# Fitting a minibinder to the loops and helices of a hydrolase

The surface this binder covers on its target, a hydrolase, combines loops with exposed backbone, a small leucine-rich patch and several charged side chains. The binder is a 68-residue protein with three helices, and its second helix lies across the middle of the site.

Target sequence: MTQLSNKGLISREGTVLVIIDVQEKLFPLIFEKEKVLNNILKMIQFAKIINMPIILTEQYPKGLGRTIPEIKEIIPEIKPVEKIEFSCFGSEKFRLLLRDLGAKTLIITGIETHICVAQTSLDGLSNGYRVCVISDATSSRNLEDKNVALERMRQSGIIVASTEMIIYELLRVAGTQEFKESLKLIK

Starting binder: MSPDPDRPLTRDEALAVGRAILRDRGVSDEAAARILNTALVNYLQLRESERNRSALERHIDAVLRRSR

Structure prediction before any mutation:
């Protein structure tokens, strides 16, 4: 069955980490913000270990501020894609960047789960991408909104994984140098 | 047949040119992959007509300065 191939293990080829809208005026309001931040930082450091491209987005930074310092400090070299659309796919720059990177699979983190994350993830499916949302690296101001969004995304065919799940899935095997470096993040 | 540094590069050309630039900077192949991926995320935000070798080199150099 051809649709089952979309539900198998995620491969590294064409996989991109997307960090959505983790900004100064939004982040302080987020349910479990410290846990979410820690897992986003783990995903960033893992992306560096396996050379996975990282895309950073900002919603209306004039009004909502820039990406929080804790993230910018470990990826100061990355230029955010600025948007006013809730879905990142509403941004032509974002769509063209994914195409030009050769992206096939999107690993989605960031805020808010029920707004920009959900809309980007659903649009990602509609645009032919395989989409994985990292449930412990995304959140909303309210737990109920996060839970409703994750359930809707899951029902739509978006892969829902935890940080540890996706790290192990992309590593595939124990005992490599990458595995040893990645273990430092998981503990 | 000298390469025009101002002609736009395709994605595959940018990968090859970028690896060569980093090699000339003395960057190991392992570190080069990470630096190039980061530079490409920024470089590919340019209009296609502006994605020349000079622009790629500037974005690579910017990442090298920030990654110290």
């Amino acid at each position: 069955m051809t649709q089952l191939s979309n539900k198998g293990l995620i491969s590294r080829e064409g996989t991109v980490l997307v960090i959505i809208d983790v900004q100064e005026k939004l982040f302080p309001l987020i349910f479990e913000k410290e846990k979410v931040l820690n897992n986003i930082l783990k995903m960033i450091q893992f992306a560096k270990i396996i050379n996975m491209p990282i895309i950073l987005t900002e919603q209306y930074p004039k009004g909502l501020g820039r990406t929080i310092p804790e993230i910018k400090e470990i990826i100061p070299e990355i230029k955010p894609v600025e948007k006013i659309e809730f879905s990142c796919f509403g941004s032509e720059k974002f769509r063209l960047l994914l195409r030009d990177l050769g992206a096939k699979t999107l690993i989605i983190t960031g805020i808010e789960t029920h707004i920009c994350v959900a809309q980007t993830s659903l649009d990602g499916l509609s645009n032919g991408y395989r989409v994985c949302v990292i449930s412990d690296a995304t959140s909303s101001r309210n737990l109920e909104d996060k839970n409703v969004a994750l359930e809707r995304m899951r029902q739509s065919g978006i892969i829902v994984a935890s940080t540890e799940m996706i790290i192990y899935e992309l590593l595939r095997v124990a005992g490599t140098q990458e595995f040893k470096e990645s273990l430092k993040l998981i503990k | 047949m000298s390469p025009d540094p101002d002609r736009p590069l395709t994605r595959d050309e940018a990968l090859a040119v970028g690896r060569a630039i980093l090699r000339d900077r003395g960057v190991s192949d392992e570190a080069a992959a990470r630096i190039l991926n980061t530079a490409l995320v920024n470089y590919l935000q340019l209009r296609e007509s502006e994605r020349n070798r000079s622009a790629l080199e500037r974005h690579i150099d910017a990442v090298l300065r920030r990654s110290r």

All structures and binding outcomes here come from computation, with nothing measured in a lab. Each trial edits the working design, meaning the best binder so far, and is compared with it.

## Helix 2 and its surroundings

What happens when L40V shortens a side chain in helix 2? The modelled interaction gets stronger, and V40 joins the working design. The leucine only grazes target L97 and L101, and valine makes no lasting contact, but other residues shift.

Binder N37 moves its hydrogen bond from the backbone of target N51 to that of M52, and rests against target N51 in place of P53. Binder T38 picks up target I78, while binder R11 loses a hydrogen bond to the backbone of target D100. The smaller side chain may let the helix settle differently.

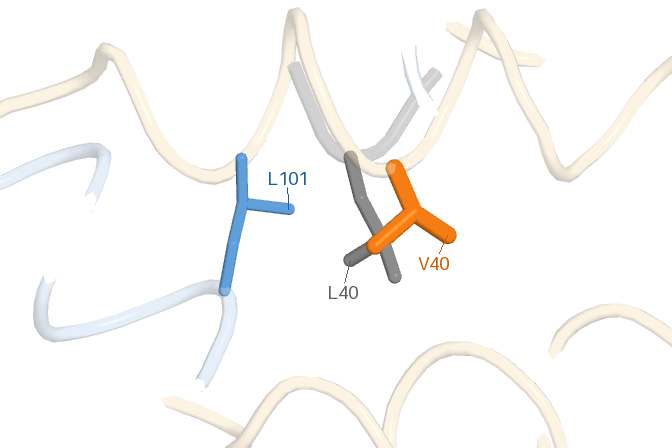
L40V beside target L101, with the old side chain in gray, the new one in orange and the target in blue. Here and below, any dashes link polar atoms that lie close in one sampled model; the text counts only contacts that most of the models share.

How does helix 2 take R34Q/N42I/Q45N? Predicted binding is sharply reduced, and the binder has no reliable placement. In the working design, N42 hydrogen-bonds to the backbone of target E77 and K79, and Q45 bonds to target K93 and the K79 backbone. Isoleucine's side chain cannot make such bonds, and asparagine has less reach than glutamine. Either loss could matter, as could the edit at position 34.

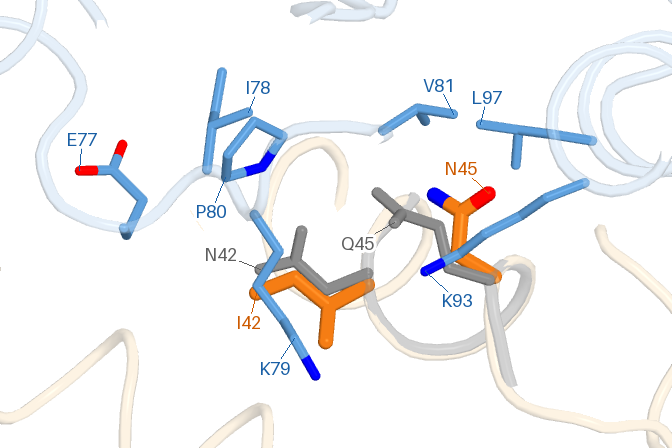
Q45N and N42I near target E77, K79, K93 and L97.

Does adding bulk to helices 1 and 2 with V17I/A31L matter? Predicted binding is essentially unchanged, and the pair is not kept. Neither position holds a steady contact with the target before or after.

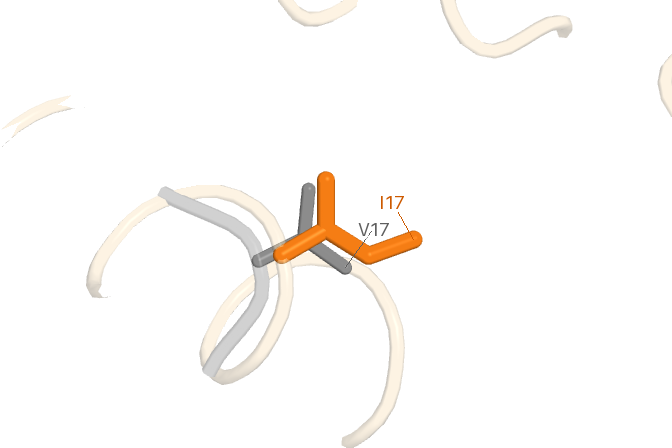
V17I, with no target residue near enough to draw.

What about L44M, near the end of helix 2? The modelled interaction gets much weaker, with no dependable bound structure. Binder L44 sits against target D100 and L101. Methionine is also hydrophobic, but longer and more flexible, so this spot may depend on leucine's branched shape.

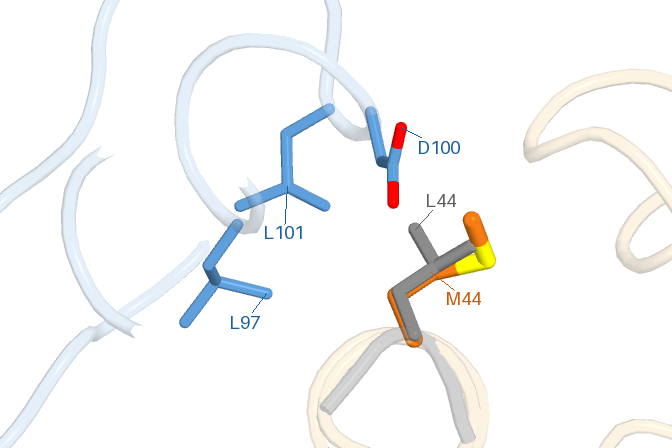
L44M next to target L97, D100 and L101.

How do two hydrophobic edits in helix 2, R34I/N42W, fare? They are predicted to impair binding severely, leaving the binder's position uncertain. Binder R34 only brushes target K48, I49 and N51, whereas binder N42 bonds to the target backbone. Replacing that small amide with a bulky ring is a plausible cause, though it is not tested alone.

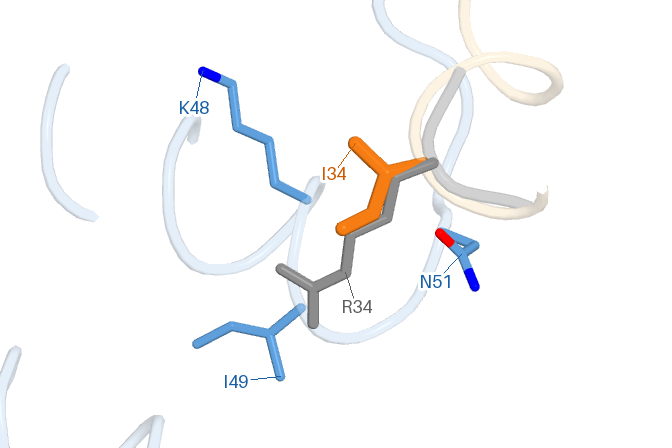
R34I by target K48, I49 and N51.

## Where helices 2 and 3 meet the target's loops

What comes of R34K/H59Y/R66K, spanning helices 2 and 3? Predicted binding is improved, and all three edits carry forward. Binder K34 hydrogen-bonds to the backbone of target K48 and I49, where carbonyl oxygens would suit its charged amine. Binder Y59 forms a hydrogen bond with target K79, which the shorter histidine hardly reaches. Binder K66 keeps arginine's bond to the target P76 backbone and its packing against P76 and E77. The new bonds suggest positions 34 and 59 contribute, but the gain belongs to the set.

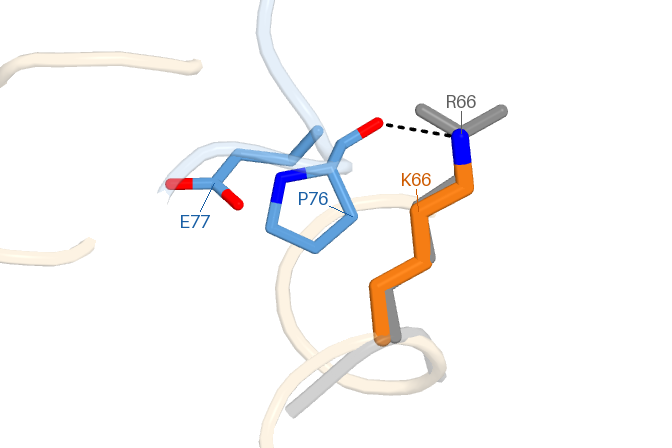
R66K alongside target P76 and E77.

What does T38K do in the middle of helix 2? It makes the modelled interaction far weaker, and no convincing complex emerges. Binder T38 nestles against target E77 and I78. Lysine might seem a natural partner for the glutamate, but its long chain probably does not fit here.

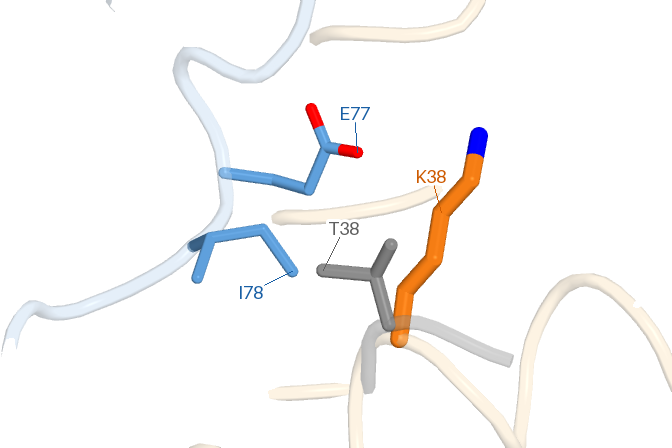
T38K facing target E77 and I78.

And if N37W/T38V/V41F makes the center of helix 2 more hydrophobic? Predicted binding falls steeply, with no clear docking position. The original residues are compact: binder N37 bonds to the target M52 backbone, binder T38 meets target E77 and I78, and binder V41 touches target P53 and L97. Two large rings may crowd this face, although the separate effects are unknown.

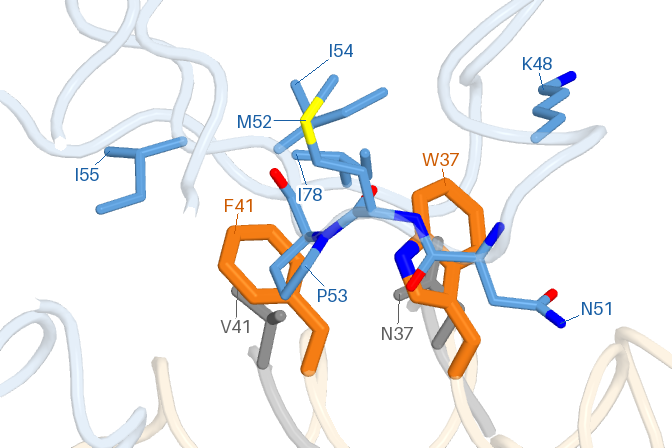
V41F and N37W near target N51, M52, P53 and I78.

Does the larger ring of Y59W in helix 3 make a difference? The modelled interaction stays about the same, so tyrosine remains. Tryptophan trades the hydrogen bond to target K79 for packing against that lysine, apparently an even exchange.

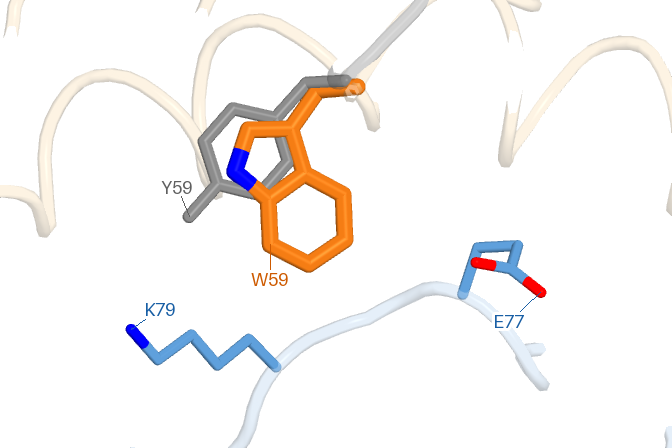
Y59W with target E77 and K79.

## The leucine patch and the rim

What follows from R11H/L44I/Y59L, with an edit in each helix? Predicted binding is greatly reduced, and the complex cannot be modelled with confidence. In the working design, R11 and L44 both lean on target L101, while Y59 bonds to target K79. Histidine shortens the reach, isoleucine moves the branch point, and leucine lacks a hydroxyl. Any of these could contribute.

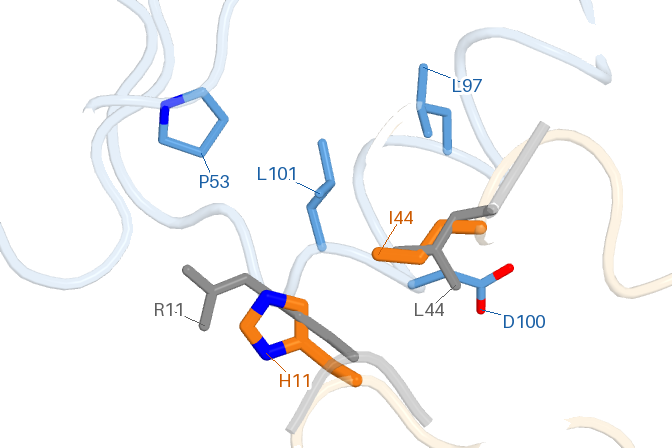
R11H and L44I around target L97, D100 and L101.

How does the rim respond to A33Q/L46Y, in helix 2 and the loop after it? The modelled interaction weakens dramatically, and the binder finds no definite seat. Binder A33 only skims target N51, as binder L46 does target K79. Such light contacts do not explain the size of the loss.

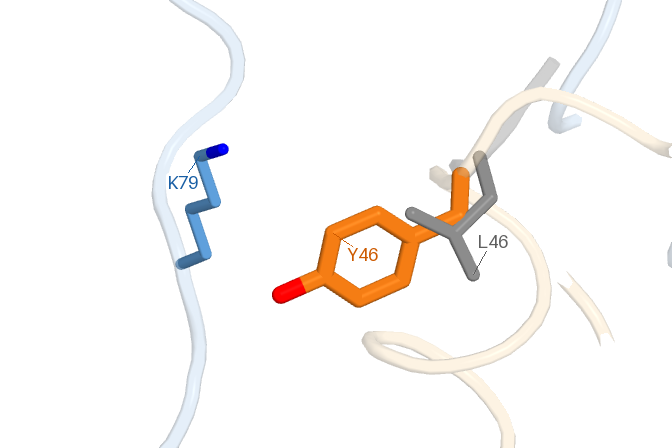
L46Y close to target K79.

What is the effect of R11I/R51K/Y59M, in helix 1, the second loop and helix 3? The set is predicted to impair binding heavily, with no trustworthy arrangement of the two chains. Binder R51 forms a salt bridge with target D100, and lysine keeps the charge but changes the geometry. The binder's contacts with target L101 and K79 are also at stake, so the cause is unresolved.

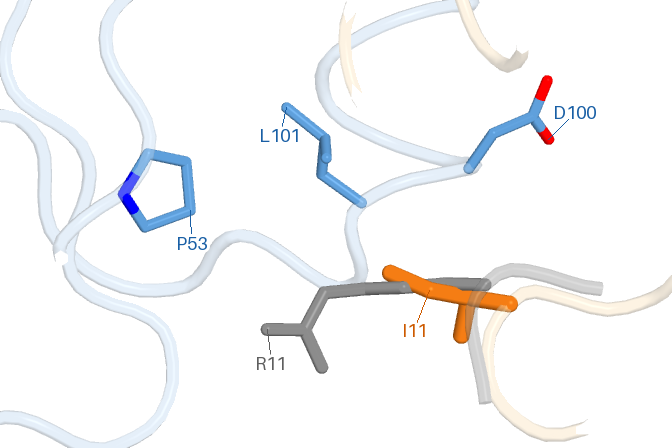
R11I near target P53, D100 and L101.

## Polar contacts across the site

How does T38N, another small polar residue in helix 2, compare? Predicted binding is reduced, and threonine stays. Asparagine still lies against target E77 and I78 and even adds a hydrogen bond to E77, so the contacts alone do not account for the drop. Together with T38K, this suggests that threonine's compact, branched shape matters.

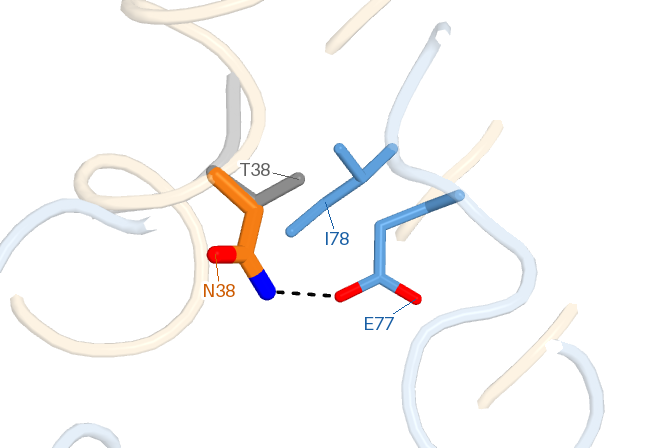
T38N beside target E77 and I78.

Where does K34V/N42S/L44M, all along helix 2, lead? To a much weaker modelled interaction and an uncertain binding geometry. Valine cannot reproduce binder K34's bonds to the target backbone, and serine may be too short to replace binder N42. However, L44M has already caused a large loss alone, so this says little about the other two.

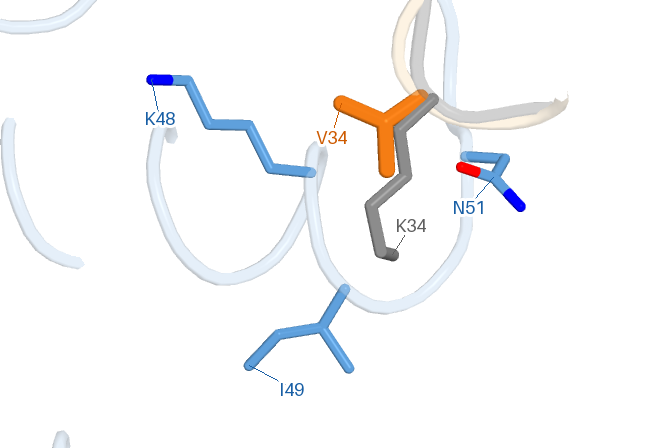
K34V opposite target K48, I49 and N51.

What happens with E48D/R51L/K66Q, in the second loop and helix 3? Predicted binding drops sharply, and the binder cannot be placed reliably. Binder E48 sits near the like-charged target D100, which binder R51 pairs with. Removing the arginine while keeping an acid may leave that repulsion unbalanced. K66Q also takes a positive charge away from the vicinity of target E77.

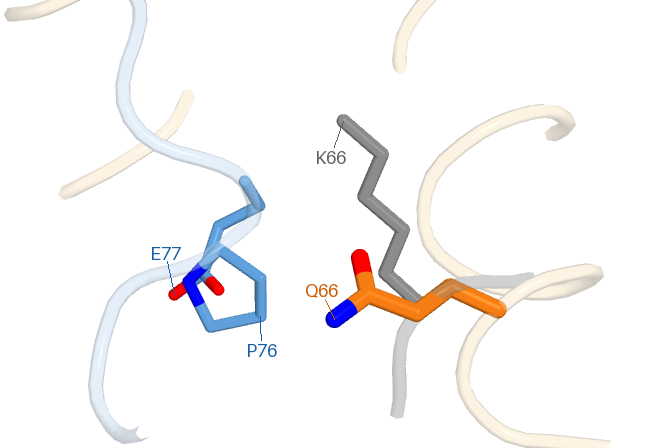
K66Q next to target P76 and E77.

What does N37T/K66Y bring to helices 2 and 3? The modelled interaction gets stronger, and both edits enter the working design. Binder T37 gives up the bond to the target M52 backbone, keeps touching target N51 and adds P53. Binder Y66 loses the bond to the target P76 backbone but still lies against P76 and E77. A methyl group and an aromatic ring both suit proline surfaces, so better packing may outweigh the lost bonds, though neither edit is isolated.

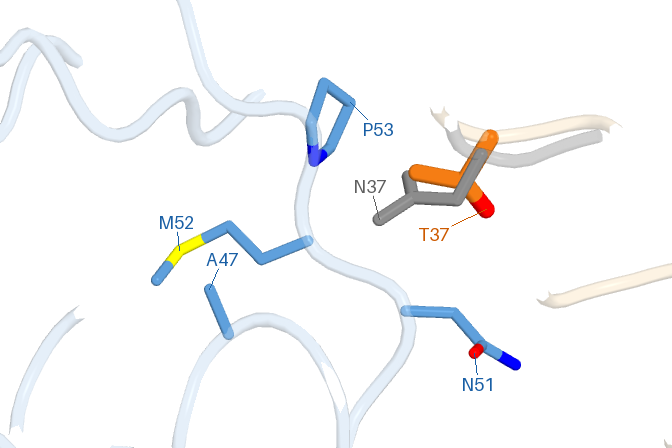
N37T among target A47, N51, M52 and P53.

How does R11E/N42W play out in helices 1 and 2? Predicted binding is far poorer, with no credible bound arrangement. Glutamate reverses the charge of a residue resting on target L101, next to the acidic D100. Tryptophan again removes the amide that bonds to the backbone of target E77 and K79. Both trials containing N42W fare badly, which casts suspicion on it without proving the case.

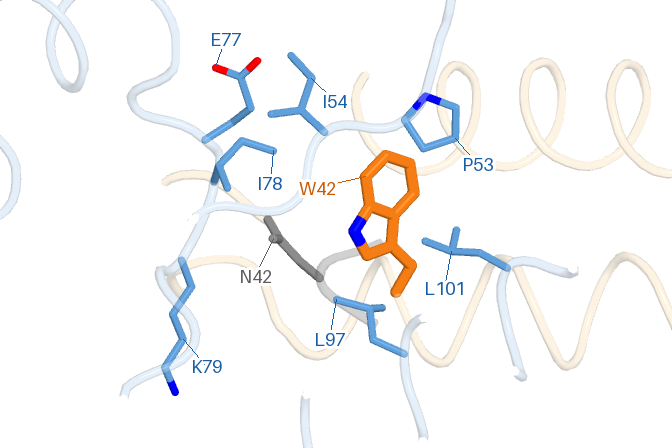
N42W near target E77, I78, K79 and L97.

## What this surface wants from a binder

The best design overall carries R34K/N37T/L40V/H59Y/R66Y. Its predicted binding is greatly improved over the start, and its interface is modelled with confidence.

Final binder: MSPDPDRPLTRDEALAVGRAILRDRGVSDEAAAKILTTAVVNYLQLRESERNRSALERYIDAVLRYSR

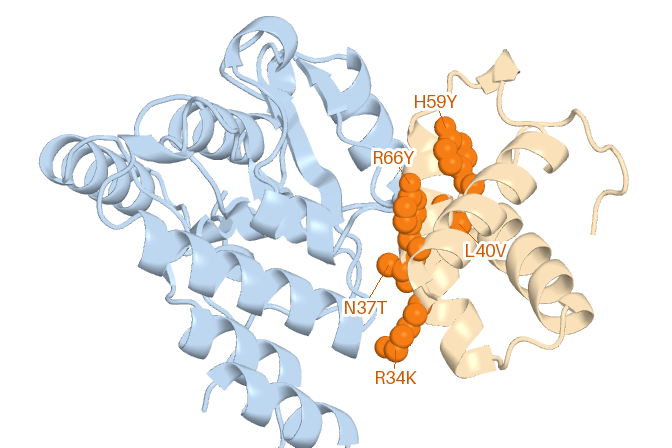
The final complex, with the target in pale blue, the binder in pale orange and side chains that differ from the start as orange spheres.

The predictions favor compact side chains along the binder's helix 2: T37 against target N51 and P53, T38 against target E77 and I78, and V41 and L44 on the target's leucine patch, with a small valine alongside at position 40. They also favor hydrogen-bond donors that reach the target backbone, supplied by binder K34, N42 and Q45.

Around that core, the favored binder keeps R11 on target L101 and R51 paired with target D100. Its helix 3 offers an aromatic residue at position 59 to target K79, V63 to target E77, and Y66 to target P76 and E77.

Single edits argue against lysine or asparagine at binder position 38 and methionine at 44. Combined edits warn, less specifically, against large rings in the middle of helix 2, replacing N42, and removing positive charge near target D100. In these models, a close fit appears to matter more than simply adding a hydrogen bond.